# Nanobody variants against the putative prefoldin alpha subunit of Aquifex aeolicus

The starting design is a 124-residue nanobody that sits on a largely helical face of the putative prefoldin subunit alpha from Aquifex aeolicus.

Target: MAEEKKEVQKTPEQKMDELNRQLRGYMANIEALRAEISVINQSITDLRTAEATLRSLKELGKGKEVLIPVGATAQIKAKSEGVDEVIMSIGTGISAVMSYDEAVDRIRKEIAALEALRRALEEAIADLYNKIEELLEEVRKVGQEEAKK

Starting nanobody: QVQLQESGGGLVQAGGSLRLSCTTSGRTSSIKVMSWFRQAPGEEREFVGAILVQYGITYYADSVKGRFTISRDNAKNTFYLQMNSLKTEDTAVYYCAAGLSVTAGSFEESYDYWGQGTQVTVSS

Co-folded model of the target and the binder:
């Protein structure tokens, strides 16, 4: 007759420690995802500003006076050469010359891609909040069991 | 440097399933996002889906949602594209790509490393 090994039950303290670890993990993930969304939002804002500026320069036309920022605090006057050619950053410190239409199309595609990514991260955060709500209910149940003792 | 190699392509009947693999080598710890793209003849390369490596979050193009699943082998630097309920429209060369920034997302020009591609052909 083989002796059957008894299954070790988790103590209430072990259950609570496990739940708290899971809770901290979910909260840390939410914070990391919020930080990523903040970076995405800034990127979208920068791209929208670039598109709007290119449009304004196209509508203004060649030879017209524009103000060029010099850092954050100063501007200088210059004359626009127009936007028939746009020098676009394409990553890793490399730039490409492209037409106005190509530049705007690229900007719009990049915004759409960032918006899709943001939506996916927002959905992930919502799922994490649901998991936190489930964990908090389990914490209440463990606490109620301890109170009956 | 990171090197990527796709495998698992082939011929499959519509409604069937196929699993593609993307094996990574080199300095793989720098990879933040892995994605799959596809290109049918005469068409532009199209985003299929991505996995955010650190978070395990996946997201997909609308055309493949619910049919395709991206996963990672926990023990190896291998990523998978499970393709179910295949349609003739899924016929393409499939590429995996690695990005060094989470913001690479679905924008193909933001990906730093590319595989050479594997052909998937879905027959009616």
């Amino acid at each position: 007759m083989a002796e059957e090994k008894k299954e070790v039950q988790k103590t209430p303290e072990q259950k609570m420690d496990e739940l708290n670890r899971q809770l901290r993990g979910y909260m840390a993930n939410i914070e990391a995802l919020r930080a990523e969304i903040s970076v995405i939002n800034q990127s979208i804002t920068d791209l929208r500003t670039a598109e709007a500026t290119l449009r304004s320069l196209k509508e203004l036309g060649k030879g017209k006076e524009v103000l060029i920022p010099v850092g954050a605090t100063a501007q200088i006057k210059a004359k626009s050469e127009g936007v028939d050619e746009v020098i676009m950053s394409i990553g890793t410190g490399i730039s490409a010359v492209m037409s106005y239409d190509e530049a705007v199309d690229r900007i719009r595609k990049e915004i759409a891609a960032l918006e899709a990514l943001r939506r996916a991260l927002e959905e992930a955060i919502a799922d994490l909040y649901n998991k936190i709500e489930e964990l908090l209910e389990e914490v209440r149940k463990v606490g109620q069991e301890e109170a009956k003792k | 440097q990171v090197q990527l190699q796709e495998s698992g392509g082939g011929l499959v009947q519509a409604g069937g399933s196929l699993r593609l693999s993307c094996t990574t080598s080199g300095r793989t710890s720098s990879i933040k996002v892995m994605s799959w793209f596809r290109q049918a003849p005469g068409e532009e390369r199209e985003f299929v889906g991505a996995i955010l490596v650190q978070y395990g979050i996946t997201y997909y193009a609308d055309s493949v949602k619910g049919r395709f699943t991206i996963s990672r082998d926990n023990a190896k630097n291998t990523f998978y594209l499970q393709m179910n309920s295949l349609k003739t429209e899924d016929t393409a060369v499939y590429y995996c790509a690695a990005g060094l920034s989470v913001t690479a997302g679905s924008f193909e020009e933001s990906y730093d490393y590319w595989g050479q591609g594997t052909q998937v052909t879905v027959s009616s």

Numbering runs sequentially along each chain, with no antibody scheme. In CDR2, Tyr55 lies against target Ala32, Leu33 and Glu36, hydrogen bonding to the last. Binder Leu52, Ile57 and Tyr59 between them cover target Leu33, Leu117, Ala120 and Ala124. In CDR3, Val102 meets target Glu36, Thr103 meets target Leu114, and Phe107 rests on target Arg106 and Glu110. Salt bridges join binder Glu109 to target Arg106 and framework Glu44 to target Lys109.

All structures and outcomes here are computed rather than measured, so real binding may differ. Each mutant is built on and compared with the parent, meaning the best design so far.

## 1. Ser106Ile and Glu109Phe

The complex bearing Ser106Ile and Glu109Phe is predicted to be far looser than the parent's. Binder Ser106 only grazes target Ala113 in the parent, while Glu109 pairs with target Arg106. Phenylalanine cannot keep that salt bridge, but the mutant has no reliable pose to show which substitution is responsible.

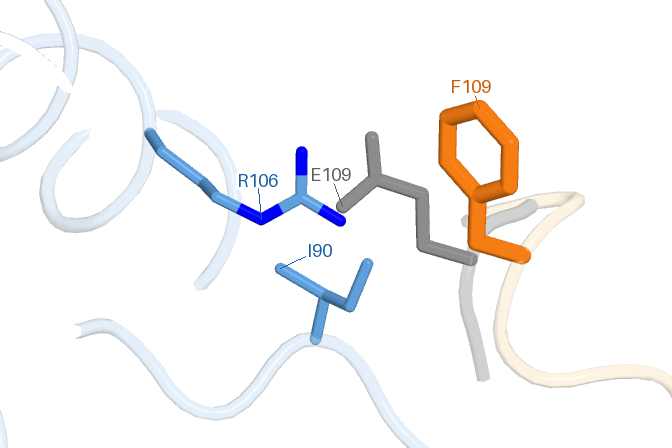
Glu109Phe near target Ile90 and Arg106, with the old side chain gray, the new one orange and target residues blue. Here and below, any dashes link polar atoms that lie close in one sampled model; a bond that most other predictions lack is treated as absent in the text.

## 2. Tyr55Ile and Ile57Val

With Tyr55Ile and Ile57Val, the nanobody is a much weaker predicted hit than the parent. Both original side chains touch target Leu33, and the tyrosine also hydrogen bonds to target Glu36. Shrinking both may leave CDR2 poorly seated, though the mutant cannot be placed with confidence.

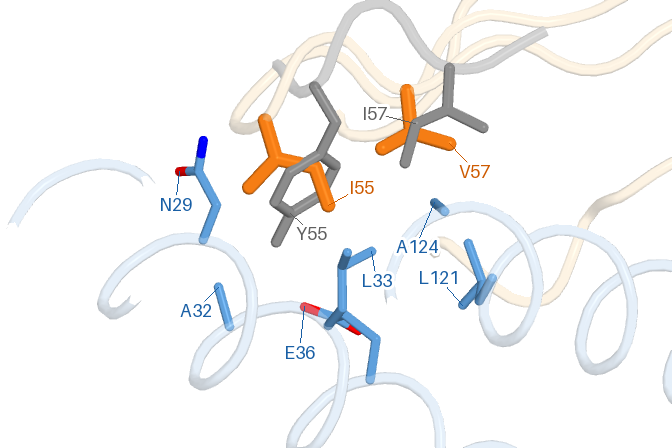
Tyr55Ile and Ile57Val among target Asn29, Ala32, Leu33, Glu36, Leu121 and Ala124.

## 3. Tyr59Ala and Gly105Tyr

For Tyr59Ala with Gly105Tyr, modelled binding deteriorates sharply. Alanine removes the ring covering target Leu117 and Ala120, while the new tyrosine adds bulk where glycine just brushes target Leu117. Lost packing and crowding are both plausible, and no dependable structure distinguishes them.

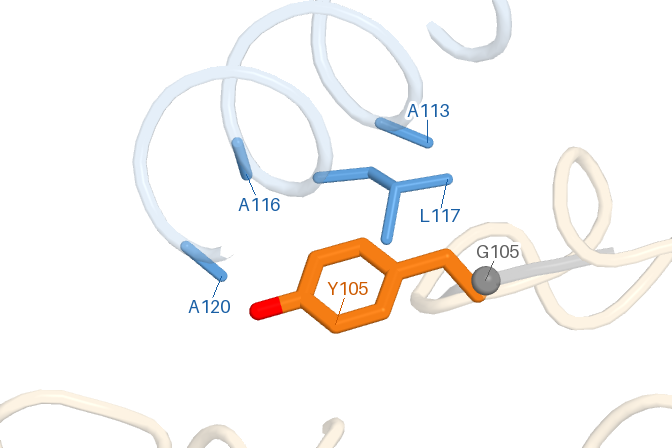
Gly105Tyr beside target Ala113, Ala116, Leu117 and Ala120.

## 4. Val102Ile and Ser106Val

The Val102Ile and Ser106Val mutant is expected to bind far more weakly than the parent. The original residues lie against target Glu36 and at the edge of target Ala113, respectively. Each substitution adds only a little hydrophobic bulk, yet no convincing pose emerges. The contacts do not explain so large a drop.

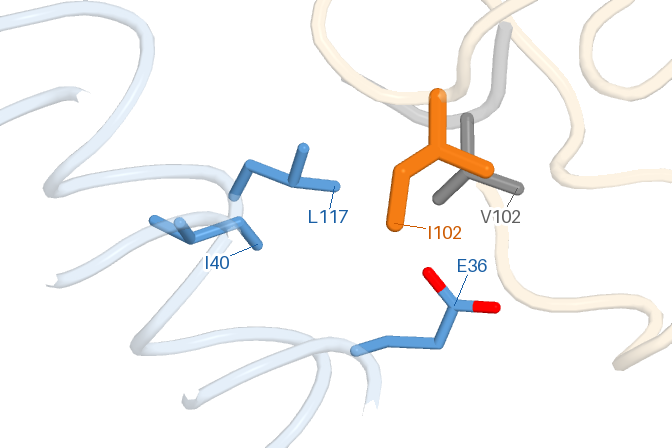
Val102Ile with target Glu36, Ile40 and Leu117.

## 5. Ser106Ile and Phe107Tyr

Ser106Ile with Phe107Tyr gives a computed complex far looser than the parent's. A small polar residue near target Ala113 becomes hydrophobic, and the ring on target Arg106 and Glu110 gains a hydroxyl. The new contacts are uncertain. Ser106Ile also features in mutant 1, which casts suspicion on it without isolating it.

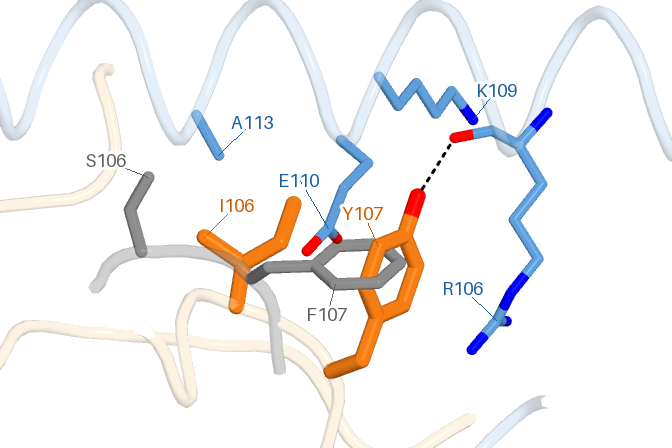
Phe107Tyr and Ser106Ile beside target Arg106, Lys109, Glu110 and Ala113.

## 6. Tyr55Ser and Phe107Tyr

Carrying Tyr55Ser and Phe107Tyr, the nanobody is predicted to be a hit comparable to the parent. Binder Tyr107 keeps the ring's contacts, while Ser55 gives up the tyrosine's packing and hydrogen bond and merely skims target Leu33 and Leu121.

The nanobody shifts, losing its Glu44 salt bridge and Ile57 packing. In exchange, binder Leu52 reaches target Leu121, and binder Gln54 touches target Ala32 and hydrogen bonds to target Asn29. These gains may offset the losses. The parent stays.

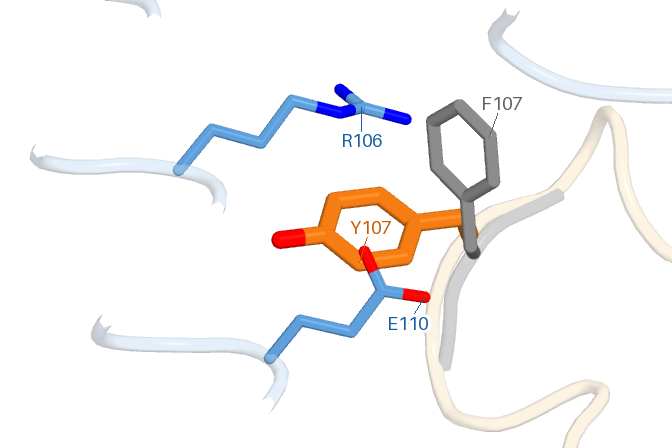
Phe107Tyr at target Arg106 and Glu110, with the old binder laid onto the new pose.

## 7. Tyr55Arg and Phe107Tyr

With Tyr55Arg and Phe107Tyr, predicted binding falls steeply from the parent's. Arginine could in principle pair with target Glu36, the tyrosine's hydrogen bond partner, but no trustworthy pose supports that. Only binder position 55 differs from mutant 6, so arginine fares much worse than serine here, perhaps because a long charged chain sits badly beside target Leu33.

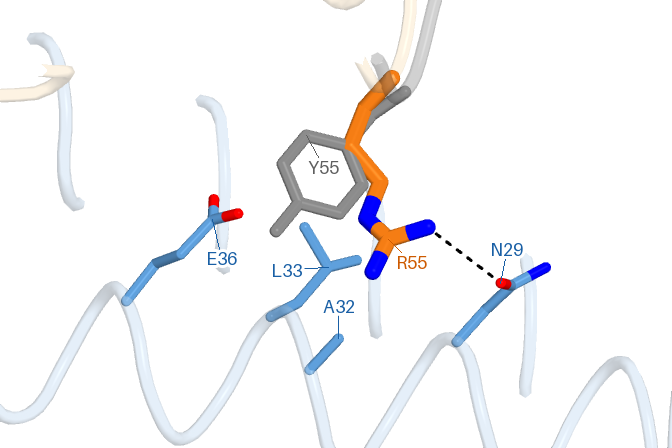
Tyr55Arg near target Asn29, Ala32, Leu33 and Glu36.

## 8. Thr103Ser and Phe107Tyr

Set against the parent, the Thr103Ser and Phe107Tyr mutant is a weaker modelled binder. Threonine contacts target Leu114, and losing its methyl group may loosen that packing. The pose is unresolved, however, and the added hydroxyl near target Arg106 and Glu110 could also contribute.

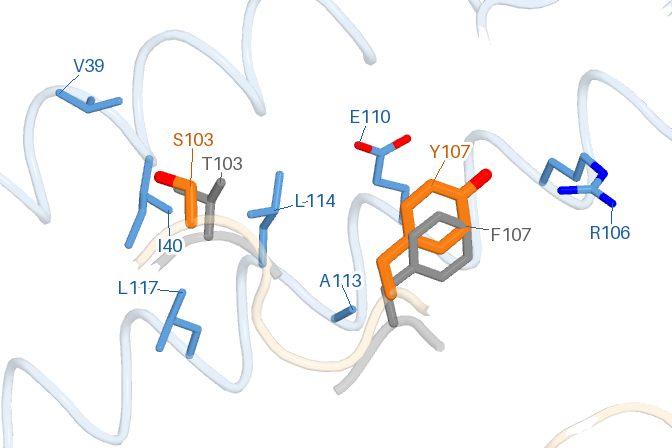
Phe107Tyr and Thr103Ser amid target residues including Arg106, Glu110 and Leu114.

## 9. Leu52Tyr and Ser106Tyr

The complex with Leu52Tyr and Ser106Tyr is expected to be much looser than the parent's. Large rings replace a leucine resting on target Leu117 and a serine just reaching target Ala113. They may not fit against this helix, though that remains a guess without a credible pose.

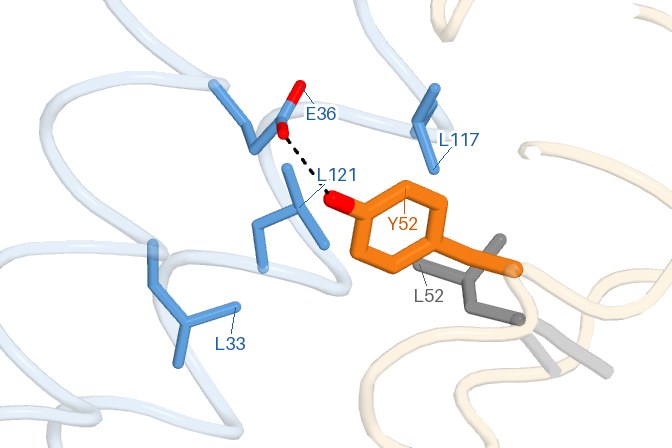
Leu52Tyr with target Leu33, Glu36, Leu117 and Leu121.

## 10. Val102Ile and Glu109His

Val102Ile with Glu109His makes a far stronger predicted hit, which becomes the parent. Binder Ile102 still lies on target Glu36, and His109 stays against target Arg106 without the salt bridge. Binder Tyr59 also picks up target Ala116.

These modest changes hardly explain the size of the gain, but they suggest the salt bridge is dispensable. Val102Ile also appears in the much poorer mutant 4, a reminder not to judge a substitution from one pairing.

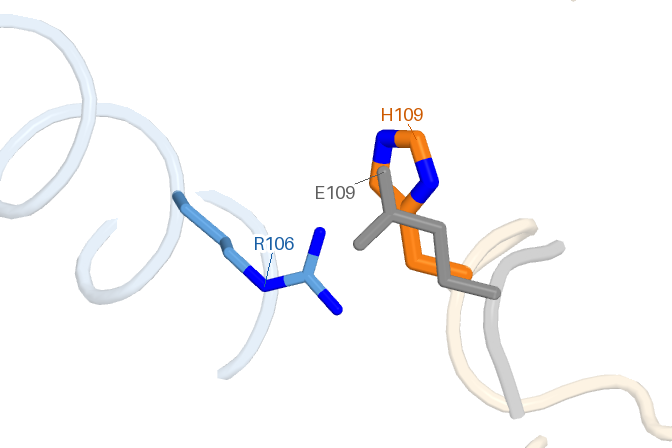
Glu109His beside target Arg106.

## 11. Ile57Arg and Ser106Val

On adding Ile57Arg and Ser106Val, computed binding improves slightly, and both are carried forward. Binder Arg57 leaves target Leu33 and lies along target Ala120, Glu123 and Ala124, forming salt bridges with Glu123 and Asp127. Those acids sit one helical turn apart, a good match for a long cationic side chain. Binder Val106 settles onto target Ala113 and Leu114, where serine made little contact.

The pose moves, bringing framework Phe47 onto target Ala113 and binder Leu52 onto target Ala120 and Leu121. Binder Glu44 loses its salt bridge to target Lys109, and Tyr55 loses target Ala32 and its hydrogen bond, which may be why the net gain is small.

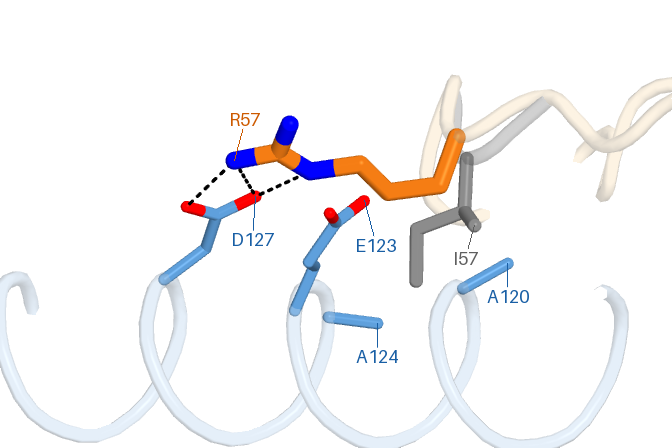
Ile57Arg at target Ala120, Glu123, Ala124 and Asp127, with the old binder superimposed on the new pose.

## 12. Arg57Asn and His109Glu

The Arg57Asn and His109Glu mutant is predicted to bind far more weakly than the parent. Asparagine keeps the packing but trades two salt bridges for a hydrogen bond to target Glu123. Binder His109 now rests on target Ile90, and its replacement also reaches target Gly91 and Thr92. Elsewhere, binder Phe47, Ile102 and Val106 lose target Ala113, Glu36 and Leu114, respectively.

Together with mutant 10, this hints that histidine suits binder position 109 better than glutamate, although neither comparison isolates it.

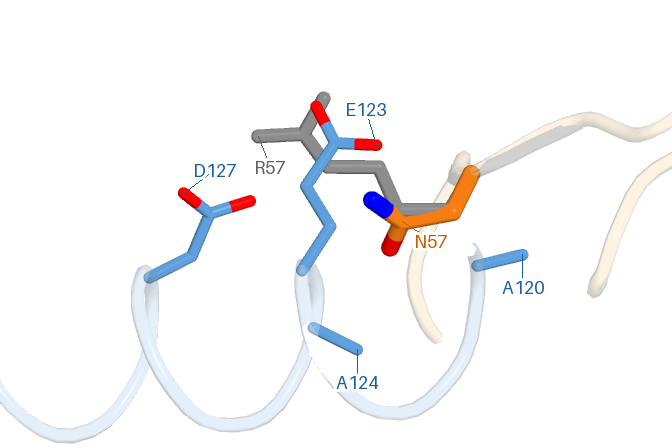
Arg57Asn with target Ala120, Glu123, Ala124 and Asp127.

## 13. Gly99Asp and Gly105Ala

The modelled complex with Gly99Asp and Gly105Ala is tighter, and this mutant becomes the parent. Binder position 99 has no lasting target contact before or after, and position 105 still only brushes target Leu117. Binder Thr103 gains target Glu36, while Phe47 and His109 lose target Ala113 and Ile90, respectively.

Direct contacts do not account for the gain. Replacing flexible glycines may help CDR3 hold its shape.

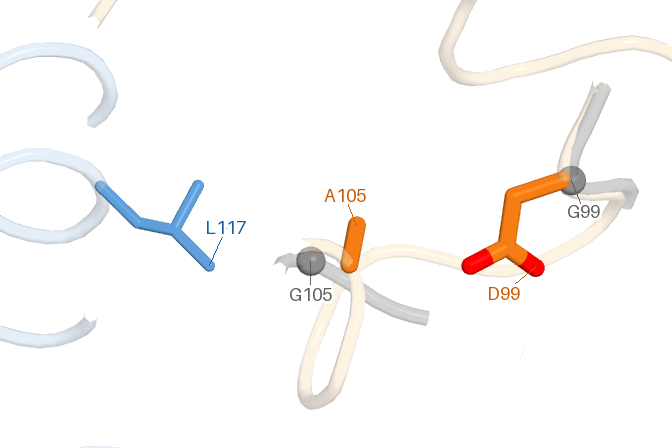
Gly105Ala and Gly99Asp, shown with target Leu117.

## 14. Arg57Thr and Glu108Ala

With Arg57Thr and Glu108Ala, the expected hit is comparable to the parent, which stays. Threonine loses the salt bridges but retains target Ala120, Glu123 and Ala124, adding a hydrogen bond to the Ala120 backbone. Binder position 108 makes no persistent contact either way.

Binder Tyr55 gains target Leu128, His109 loses target Gly91, and framework Lys65 no longer sits near the like charge of target Arg119. The new contacts and reduced repulsion may compensate for the missing salt bridges.

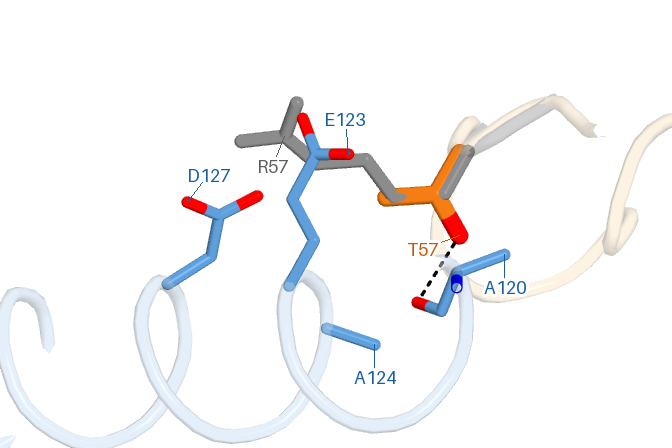
Arg57Thr against target Ala120, Glu123, Ala124 and Asp127.

## 15. Tyr55Trp and Thr58Phe

For Tyr55Trp with Thr58Phe, predicted binding is essentially unchanged, and the parent is kept. Tryptophan holds the tyrosine's contacts with target Leu33 and Ala124 and extends to target Asn29 and Leu128. Binder Phe58, like the threonine, scarcely reaches target Ala120. Framework Glu44 loses the salt bridge it makes with target Arg106 in the parent, possibly cancelling the extra packing.

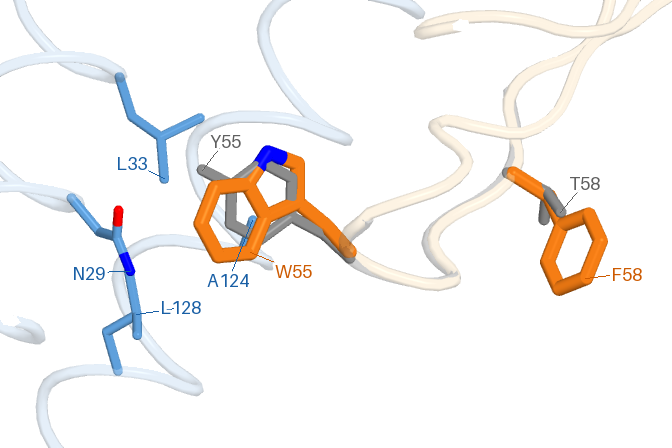
Tyr55Trp and Thr58Phe with target Asn29, Leu33, Ala124 and Leu128.

## The best design and what the target wants

Mutant 13 ranks best overall, with predicted binding far better than the starting design's. It carries Ile57Arg, Gly99Asp, Val102Ile, Gly105Ala, Ser106Val and Glu109His, and its interface is modelled with confidence.

Final nanobody: QVQLQESGGGLVQAGGSLRLSCTTSGRTSSIKVMSWFRQAPGEEREFVGAILVQYGRTYYADSVKGRFTISRDNAKNTFYLQMNSLKTEDTAVYYCAADLSITAAVFEHSYDYWGQGTQVTVSS

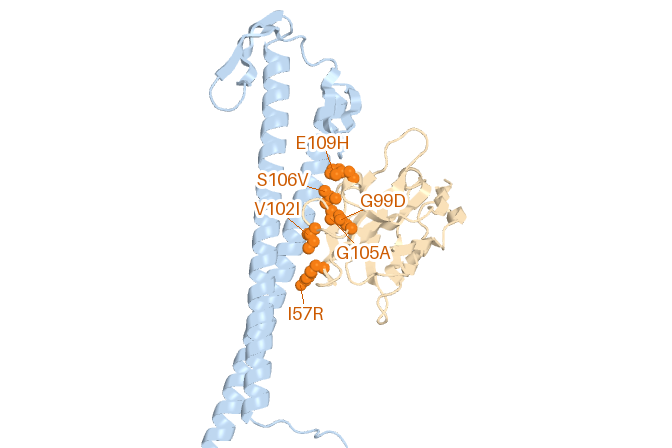
The final complex, with the target pale blue, the binder pale orange and side chains that differ from the start as orange spheres.

The predictions favor hydrophobic coverage of the target helix from Ala113 to Ala124, extending to neighboring Leu33 and Glu36. CDR2 supplies Leu52, Tyr59 and an aromatic residue at 55, although serine there is tolerated in a shifted pose. Binder position 57 does well with a side chain that both packs and makes polar contacts: arginine reaching target Glu123 and Asp127 or, alongside Glu108Ala, threonine bonding to the target backbone.

In CDR3, the favored set is compact, branched Ile102, Thr103 and Val106, a ring at 107 against target Glu110 and Leu114, and His109 beside target Gly91. Binder Asp99 and Ala105 are favored as a pair despite making little contact.

The predictions disfavor arginine at binder position 55, along with the pairings that put isoleucine at 55, strip down Tyr59 or Thr103, place tyrosine at 52 or 105, or put isoleucine or tyrosine at 106. They also disfavor Asn57 combined with Glu109. Because the substitutions come in pairs, these preferences are safest applied as combinations.